Designing a minibinder for a fungal Hsp90 activator domain

The target is an Activator of Hsp90 ATPase N-terminal domain-containing protein from Pleosporineae. Its site is a largely hydrophobic surface formed by helices, strands and loops.

Target sequence: MSLKASIDIAAPPAAVRAKFLDFAALPSYTRAFESIASPRPGTELAKGDSVTVKLANSPAFTGVIQQNTPALFSWTGSLPFIFTGTHQFRFEPSEKNPGGTLFVQEEAFSGALSPLMGENLVARGLGFREKTRAAWEGFNADLKGVCEREAAGTKA

Starting 63-residue binder: SPQFKSQKEFIEEIKRKLEKARKRLYRMIERARNGEDDDFDEDELLEDLEMVETILRDLDKAQ

Predicted complex (target, then binder):
Amino acid sequence: MSLKASIDIAAPPAAVRAKFLDFAALPSYTRAFESIASPRPGTELAKGDSVTVKLANSPAFTGVIQQNTPALFSWTGSLPFIFTGTHQFRFEPSEKNPGGTLFVQEEAFSGALSPLMGENLVARGLGFREKTRAAWEGFNADLKGVCEREAAGTKA
Amino acid sequence: SPQFKSQKEFIEEIKRKLEKARKRLYRMIERARNGEDDDFDEDELLEDLEMVETILRDLDKAQ
């Protein structure tokens, strides 16, 4: 099972990545993450490092870093015996906005509850897939807003 | 969206919803078998029921 949401941001990929990985600033521009507790600056996280992620309306979970490059930040997160997922945050060049970013969230789901993220009748009735997509779209819009405001302020 | 303070509260809510889904699936399967509802394929409903039963068993192990 996988789910994807993306947004075009009129700011360079390096700027969008730097803003996202400034985890302490998250509450100043979004309500999607209450916190991401990190043992070191987000730009310095390496494969195998752990962060503690607290999303709004969800139990905290541990994310184990898989990749951290200029184009890709990813972790594997789980609630034991419930959900396991490899989540990607991608900072791609935008085709719509030269010099801008296509910011992508994508996750592959596994674990006992992963069928509830599918398109079967039960999953559609529970609405977890739709709620998750809406949450990612909300964060993506928040990140876009702050990155574009800062880009405009830098030009001024 | 409801806030879940713990993994235990989250599991319990999911179990309750799945138990309701199981009851609805039993009824839908009965209707499909009796020719009372052409909107749903019995084989798909049986697969969904098996999925729900498997998840419920796994959630019981997690508690």

The binder's first helix lies against target N57, I82, L113, L126 and F128, its second against A112, L113, P115, L116, N120 and V122, and the connecting loop against L121. All structures and binding outcomes here are computed, and none has been measured. Each step makes substitutions in the working design, the best binder so far, and is judged against it.

1. Does F10Y+M51L bind less well than the starting design? Prediction: Yes, less well. Binder M51, in the second helix, rests on target P115, N120 and V122, while F10, in the first, grazes F83 and L113. The variant cannot be placed reliably. Branched leucine may fit less well than flexible methionine, though the tyrosine could also be responsible.

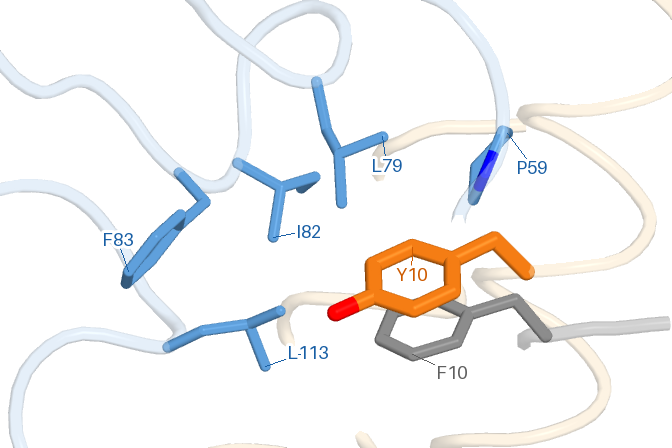
F10Y, with the old side chain gray, the new one orange, and target P59, L79, I82, F83 and L113 blue. Dashes in these pictures mark polar contacts in a single prediction; the discussion ignores those that don't recur across predictions.

2. Is E9A+R31D+F40Y beneficial, detrimental or neutral? Prediction: Neutral, so the working design stays. Binder positions 9 and 31 make no lasting target contact before or after, and either ring at loop position 40 lies against target L121. Binder Q3 loses its hydrogen bond and packing with target N57, apparently at little cost.

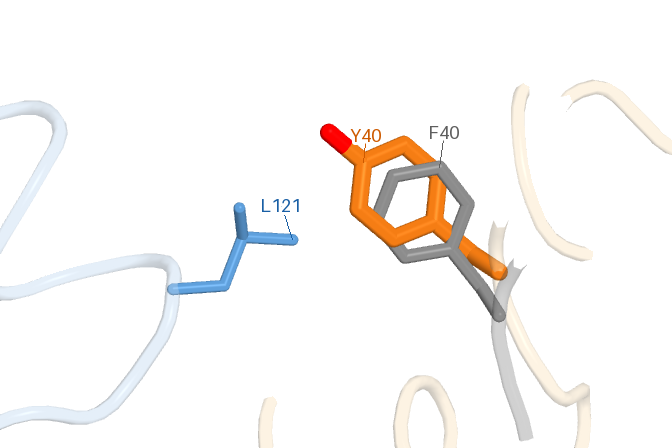
F40Y beside target L121.

3. Would F4H+D48F help or hurt the interaction? Prediction: Hurt, greatly. Binder F4 only brushes target N57 to P59, and D48 brushes N120 to V122. No dependable binding arrangement emerges, perhaps because position 48 lacks room for a ring.

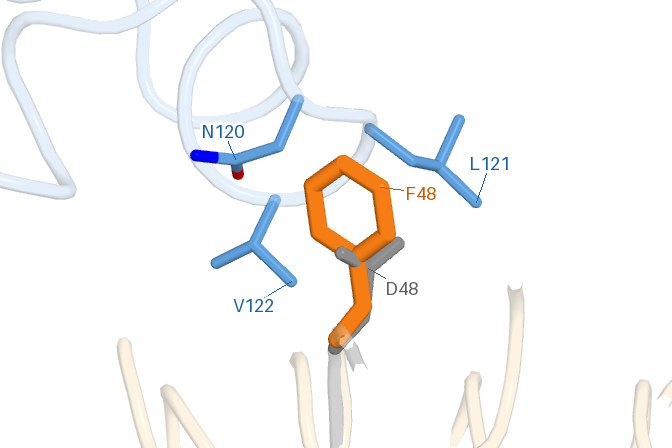
D48F overlaid on the earlier pose, near target N120, L121 and V122.

4. Does F4Y+Q7Y+M51W+I55W bind less well than the working design? Prediction: Yes, far less well. Binder Q7 hydrogen-bonds to the target P80 backbone, while M51 and I55 sit around target P115. The variant's placement is uncertain; two tryptophans may overfill that patch.

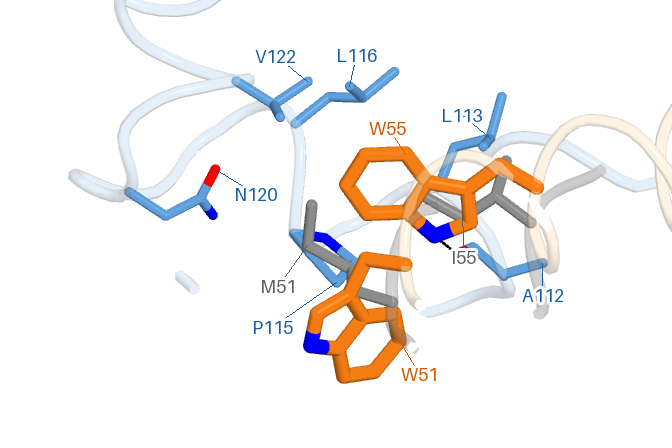
I55W and M51W near target P115, L116, N120 and V122.

5. Which label fits S6M+M51S: beneficial, detrimental or neutral? Prediction: Strongly detrimental. Binder S6 only skims target P59, whereas M51 covers P115, N120 and V122. No reliable complex results, and small, polar serine plausibly cannot replace methionine's packing.

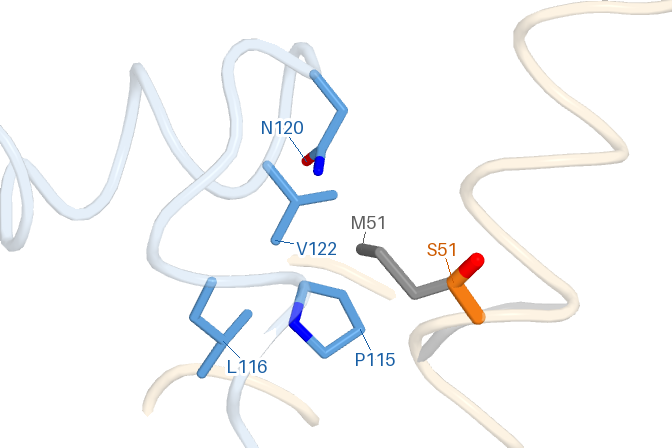
M51S overlaid on the earlier pose, near target P115, N120 and V122.

6. Would F40Y+D48N help or hurt? Prediction: Help, and this becomes the working design. Where binder D48 made glancing contact, N48 nestles against target L121 and V122 and hydrogen-bonds to their backbone. Binder Y40 keeps the L121 contact, while Q3 stops packing against target N57. Since F40Y was part of neutral step 2, asparagine is the likelier cause: its amide can satisfy backbone groups without bringing charge to a hydrophobic patch.

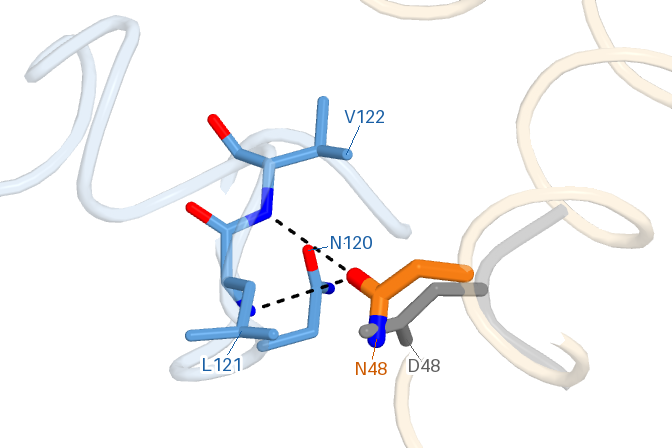
D48N beside target N120, L121 and V122.

7. Does S6D+Q7K+E44D weaken binding? Prediction: Yes, it does. Binder positions 6 and 7 remain in light contact around target P59, and position 44 loses its faint touch on target L121 and R124. These small shifts explain little, though new charges may suit the nonpolar surface poorly.

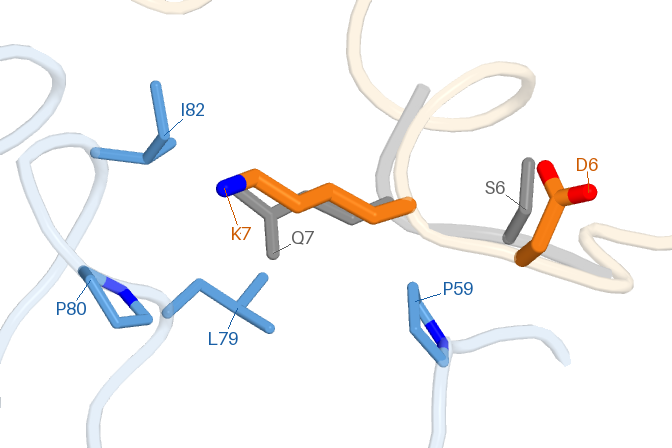
Q7K and S6D near target P59, L79, P80 and I82.

8. Is P2Q+Q3S+N48S beneficial, detrimental or neutral? Prediction: Highly detrimental. Binder P2 and Q3 hardly reach target N57, so suspicion falls on N48. The variant has no trustworthy placement, and serine may be too short to reach the target L121 and V122 backbone.

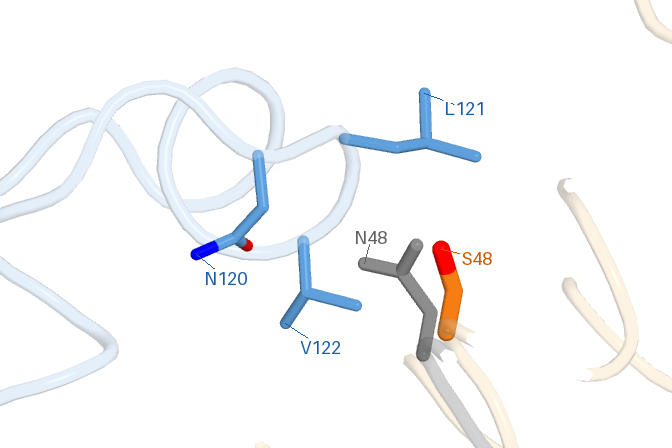
N48S beside target N120, L121 and V122.

9. Would S6A+A32V+D41P help or hurt? Prediction: Help, and all three are carried forward. Binder A6 settles against target P59, which serine only skimmed, and Q7 gains a hydrogen bond to the target A60 backbone. A methyl group probably suits the proline ring better than a hydroxyl does. Binder V32 and P41 make no steady target contact but could contribute through the fold.

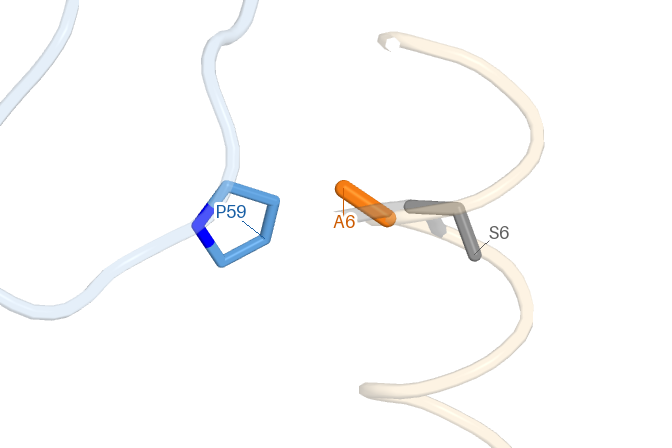
S6A beside target P59.

10. Does I55F+D58V+L59I bind less well than the working design? Prediction: Yes, much less well. Binder I55 meets target P115 and L116, D58 meets A112, and L59 meets I82 and L113. The variant finds no convincing fit, possibly because phenylalanine crowds this face of the second helix.

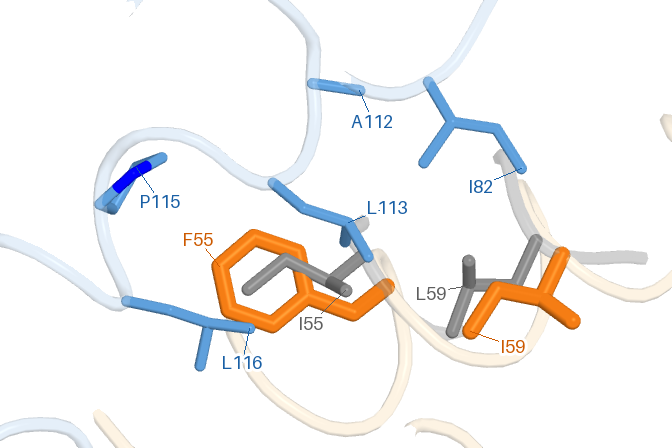
I55F and L59I near target I82, L113, P115 and L116.

11. Which label fits F10M+N48S+I55V+L59K: beneficial, detrimental or neutral? Prediction: Strongly detrimental. All four binder positions make contact, with F10 now against target P59 and L79. The new contacts are uncertain, but shortening positions 48 and 55 and putting a charge beside target I82 and L113 could each be costly.

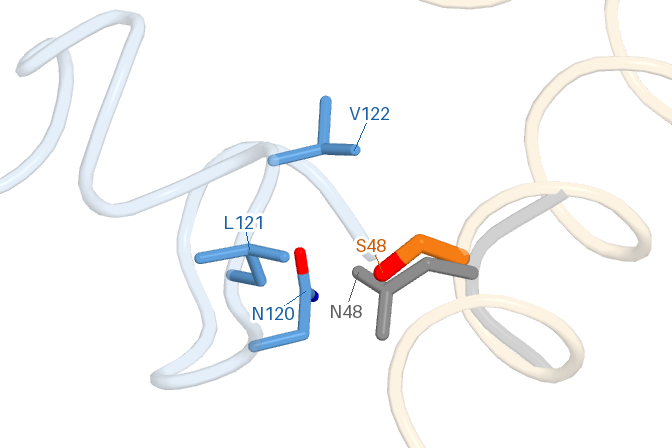
N48S overlaid on the earlier pose, near target N120, L121 and V122.

12. Would N48M+I55W help or hurt? Prediction: Hurt, badly. The complex cannot be modelled with confidence. Methionine lacks the amide that binder N48 offers the target backbone, and tryptophan may be too bulky for target P115 and L116.

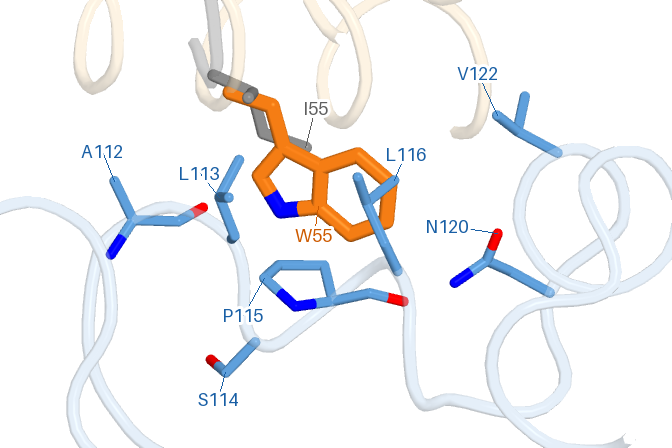
I55W overlaid on the earlier pose, near target L113, P115 and L116.

13. Does Q3F+E44D+M51Y+D58K weaken binding? Prediction: Yes, greatly. Binder Q3 now leans on target A60, M51 on P115, N120 and V122, and D58 on A112. With no reliable placement for the variant, a rigid ring at 51 is only one of several suspects.

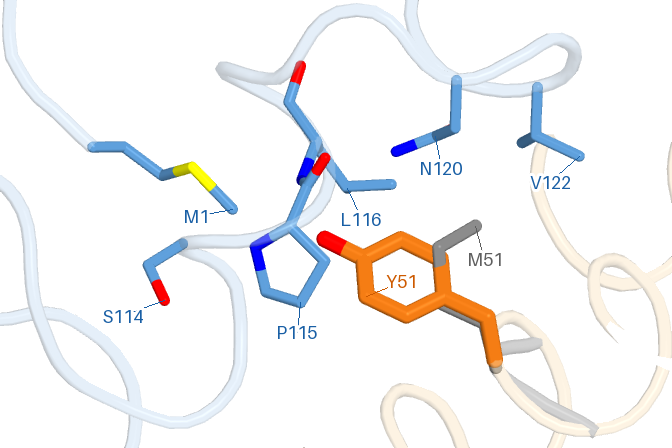
M51Y overlaid on the earlier pose, near target P115, N120 and V122.

14. Is Q3M+V52W+D58V+A62I beneficial, detrimental or neutral? Prediction: Severely detrimental. Small binder residues V52 and A62 already reach target V122 and I82, respectively. No clear arrangement emerges, perhaps because enlarging them pushes the helix away.

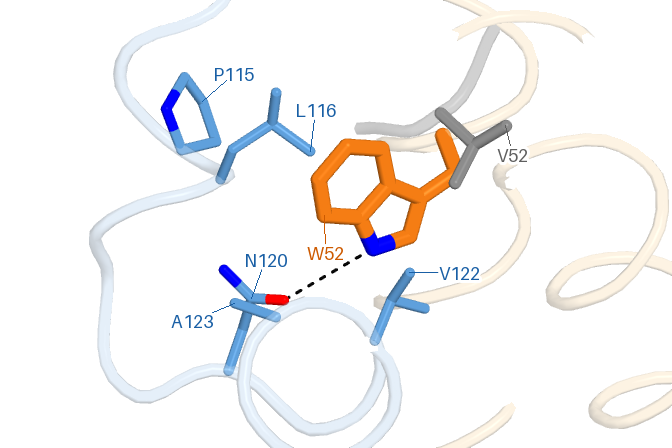
V52W near target P115, L116, N120 and V122.

15. Would Q3F+E44F help or hurt? Prediction: Hurt, by a wide margin. Binder F3 covers target F61 as well as A60, F44 presses on L121, and A62 gains F81. However, binder Q7 loses its hydrogen bond to the target A60 backbone, suggesting that extra hydrophobic contact does not make up for a disturbed polar fit.

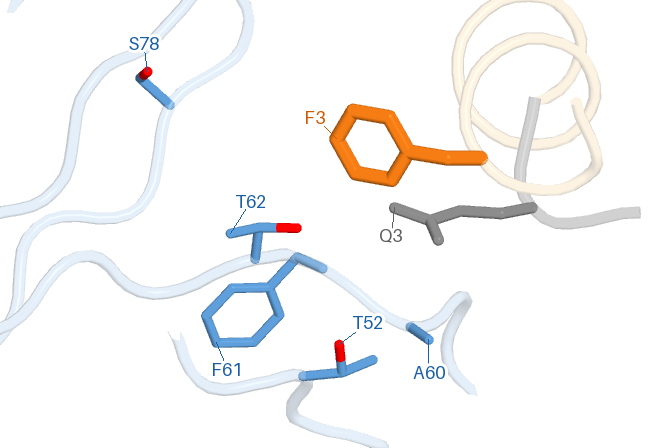
Q3F near target A60, F61 and T62.

16. Does A6F+Y40L+I55F bind less well than the working design? Prediction: Yes, far less well. These binder positions rest on target P59, L121 and the P115–L116 pair, respectively. The variant's position is uncertain; rings may crowd 6 and 55, and leucine may cover L121 less well.

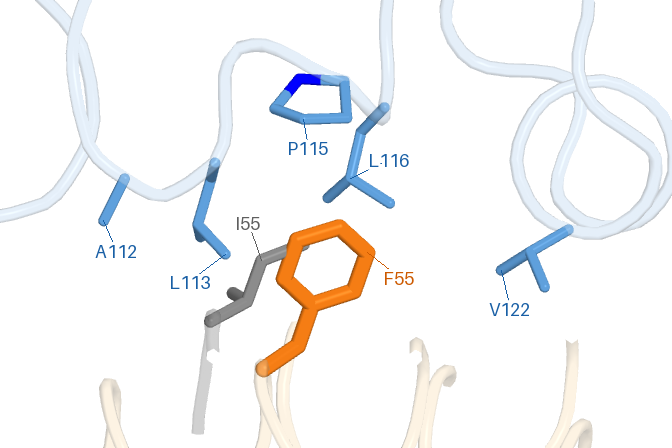
I55F near target L113, P115 and L116.

17. Which label fits Q3Y+N48Y: beneficial, detrimental or neutral? Prediction: Highly detrimental. Rings replace the binder amides facing target A60 and the L121–V122 backbone, leaving no dependable complex. Tyrosine probably cannot reproduce asparagine's compact hydrogen bonding.

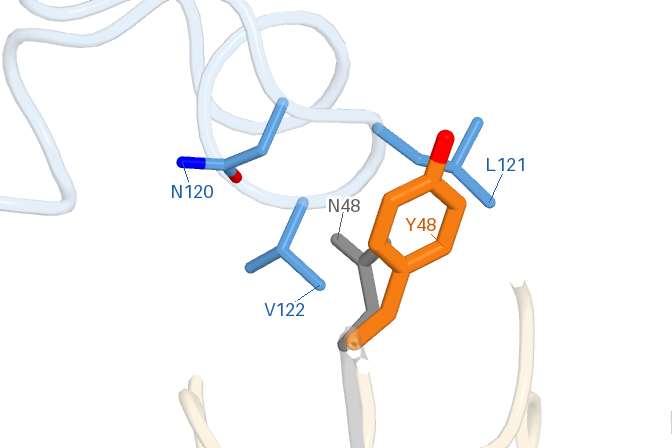
N48Y overlaid on the earlier pose, near target N120, L121 and V122.

18. Would Q3N+F10M+D58A+L59I help or hurt? Prediction: Help, giving a new working design. Binder N3 adds a hydrogen bond to the target A60 backbone, and M10 retains P59 and L79. Other contacts loosen: binder A58 only grazes target I82 and A112, I59 keeps L113 but loses I82, and binder I14, I55 and A62 lose L113, P115 and I82, respectively. The new bond may outweigh these losses, though no substitution is isolated. F10M and L59I appear tolerable here despite steps 10 and 11.

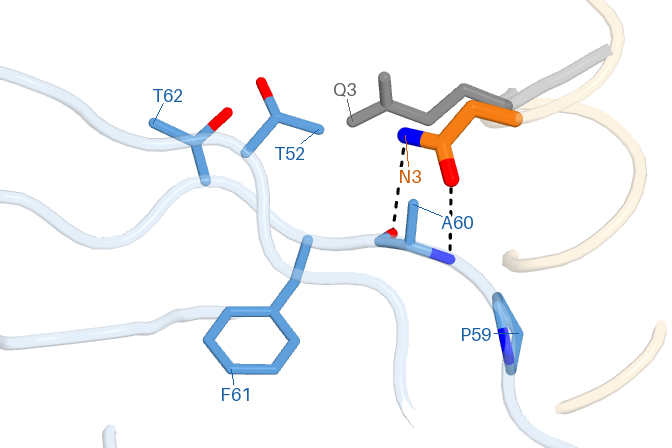
Q3N near target P59, A60 and F61.

19. Does N3E+I55T weaken binding? Prediction: Yes, greatly. Binder E3 loses the hydrogen bond to target A60, and T55 gives up target L116, merely brushing A112 and L113. Binder M51 loses target N120, although I14 gains L113 and A62 gains F81. Both a charge at 3 and a smaller, polar residue at 55 may contribute.

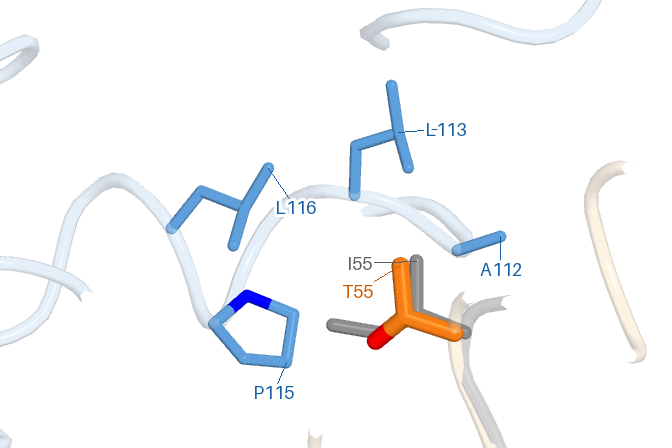
I55T near target A112, L113, P115 and L116.

The best design comes from step 18. It has a confidently modelled interface and is predicted to bind far better than the start, carrying Q3N+S6A+F10M+A32V+F40Y+D41P+D48N+D58A+L59I.

Final sequence: SPNFKAQKEMIEEIKRKLEKARKRLYRMIERVRNGEDDDYPEDELLENLEMVETILRAIDKAQ

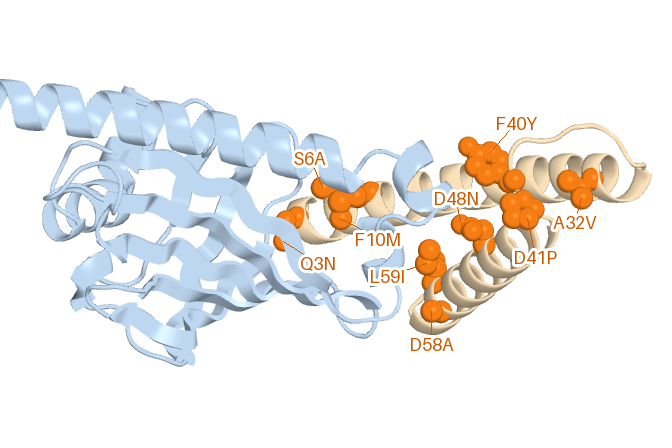
The final complex, with the target pale blue, the binder pale orange and side chains that differ from the start as orange spheres.

The predictions favor a hydrophobic face flanked by neutral amides that bond to the target backbone: binder N48 to target L121 and V122, and binder N3 and Q7 to target A60. In the first helix, they favor small A6 and nonpolar M10 around target P59, with I14, K17 and L18 meeting target F128, L126 and L116. In the second, medium-sized nonpolar M51, V52, I55 and I59 cover target L113, P115, L116 and V122, while an aromatic residue at loop position 40 meets L121.

They disfavor replacing N48, M51 or I55, adding bulky rings to the second helix, and placing charges near target P59. Because every step combines substitutions, these preferences for individual positions remain inferences.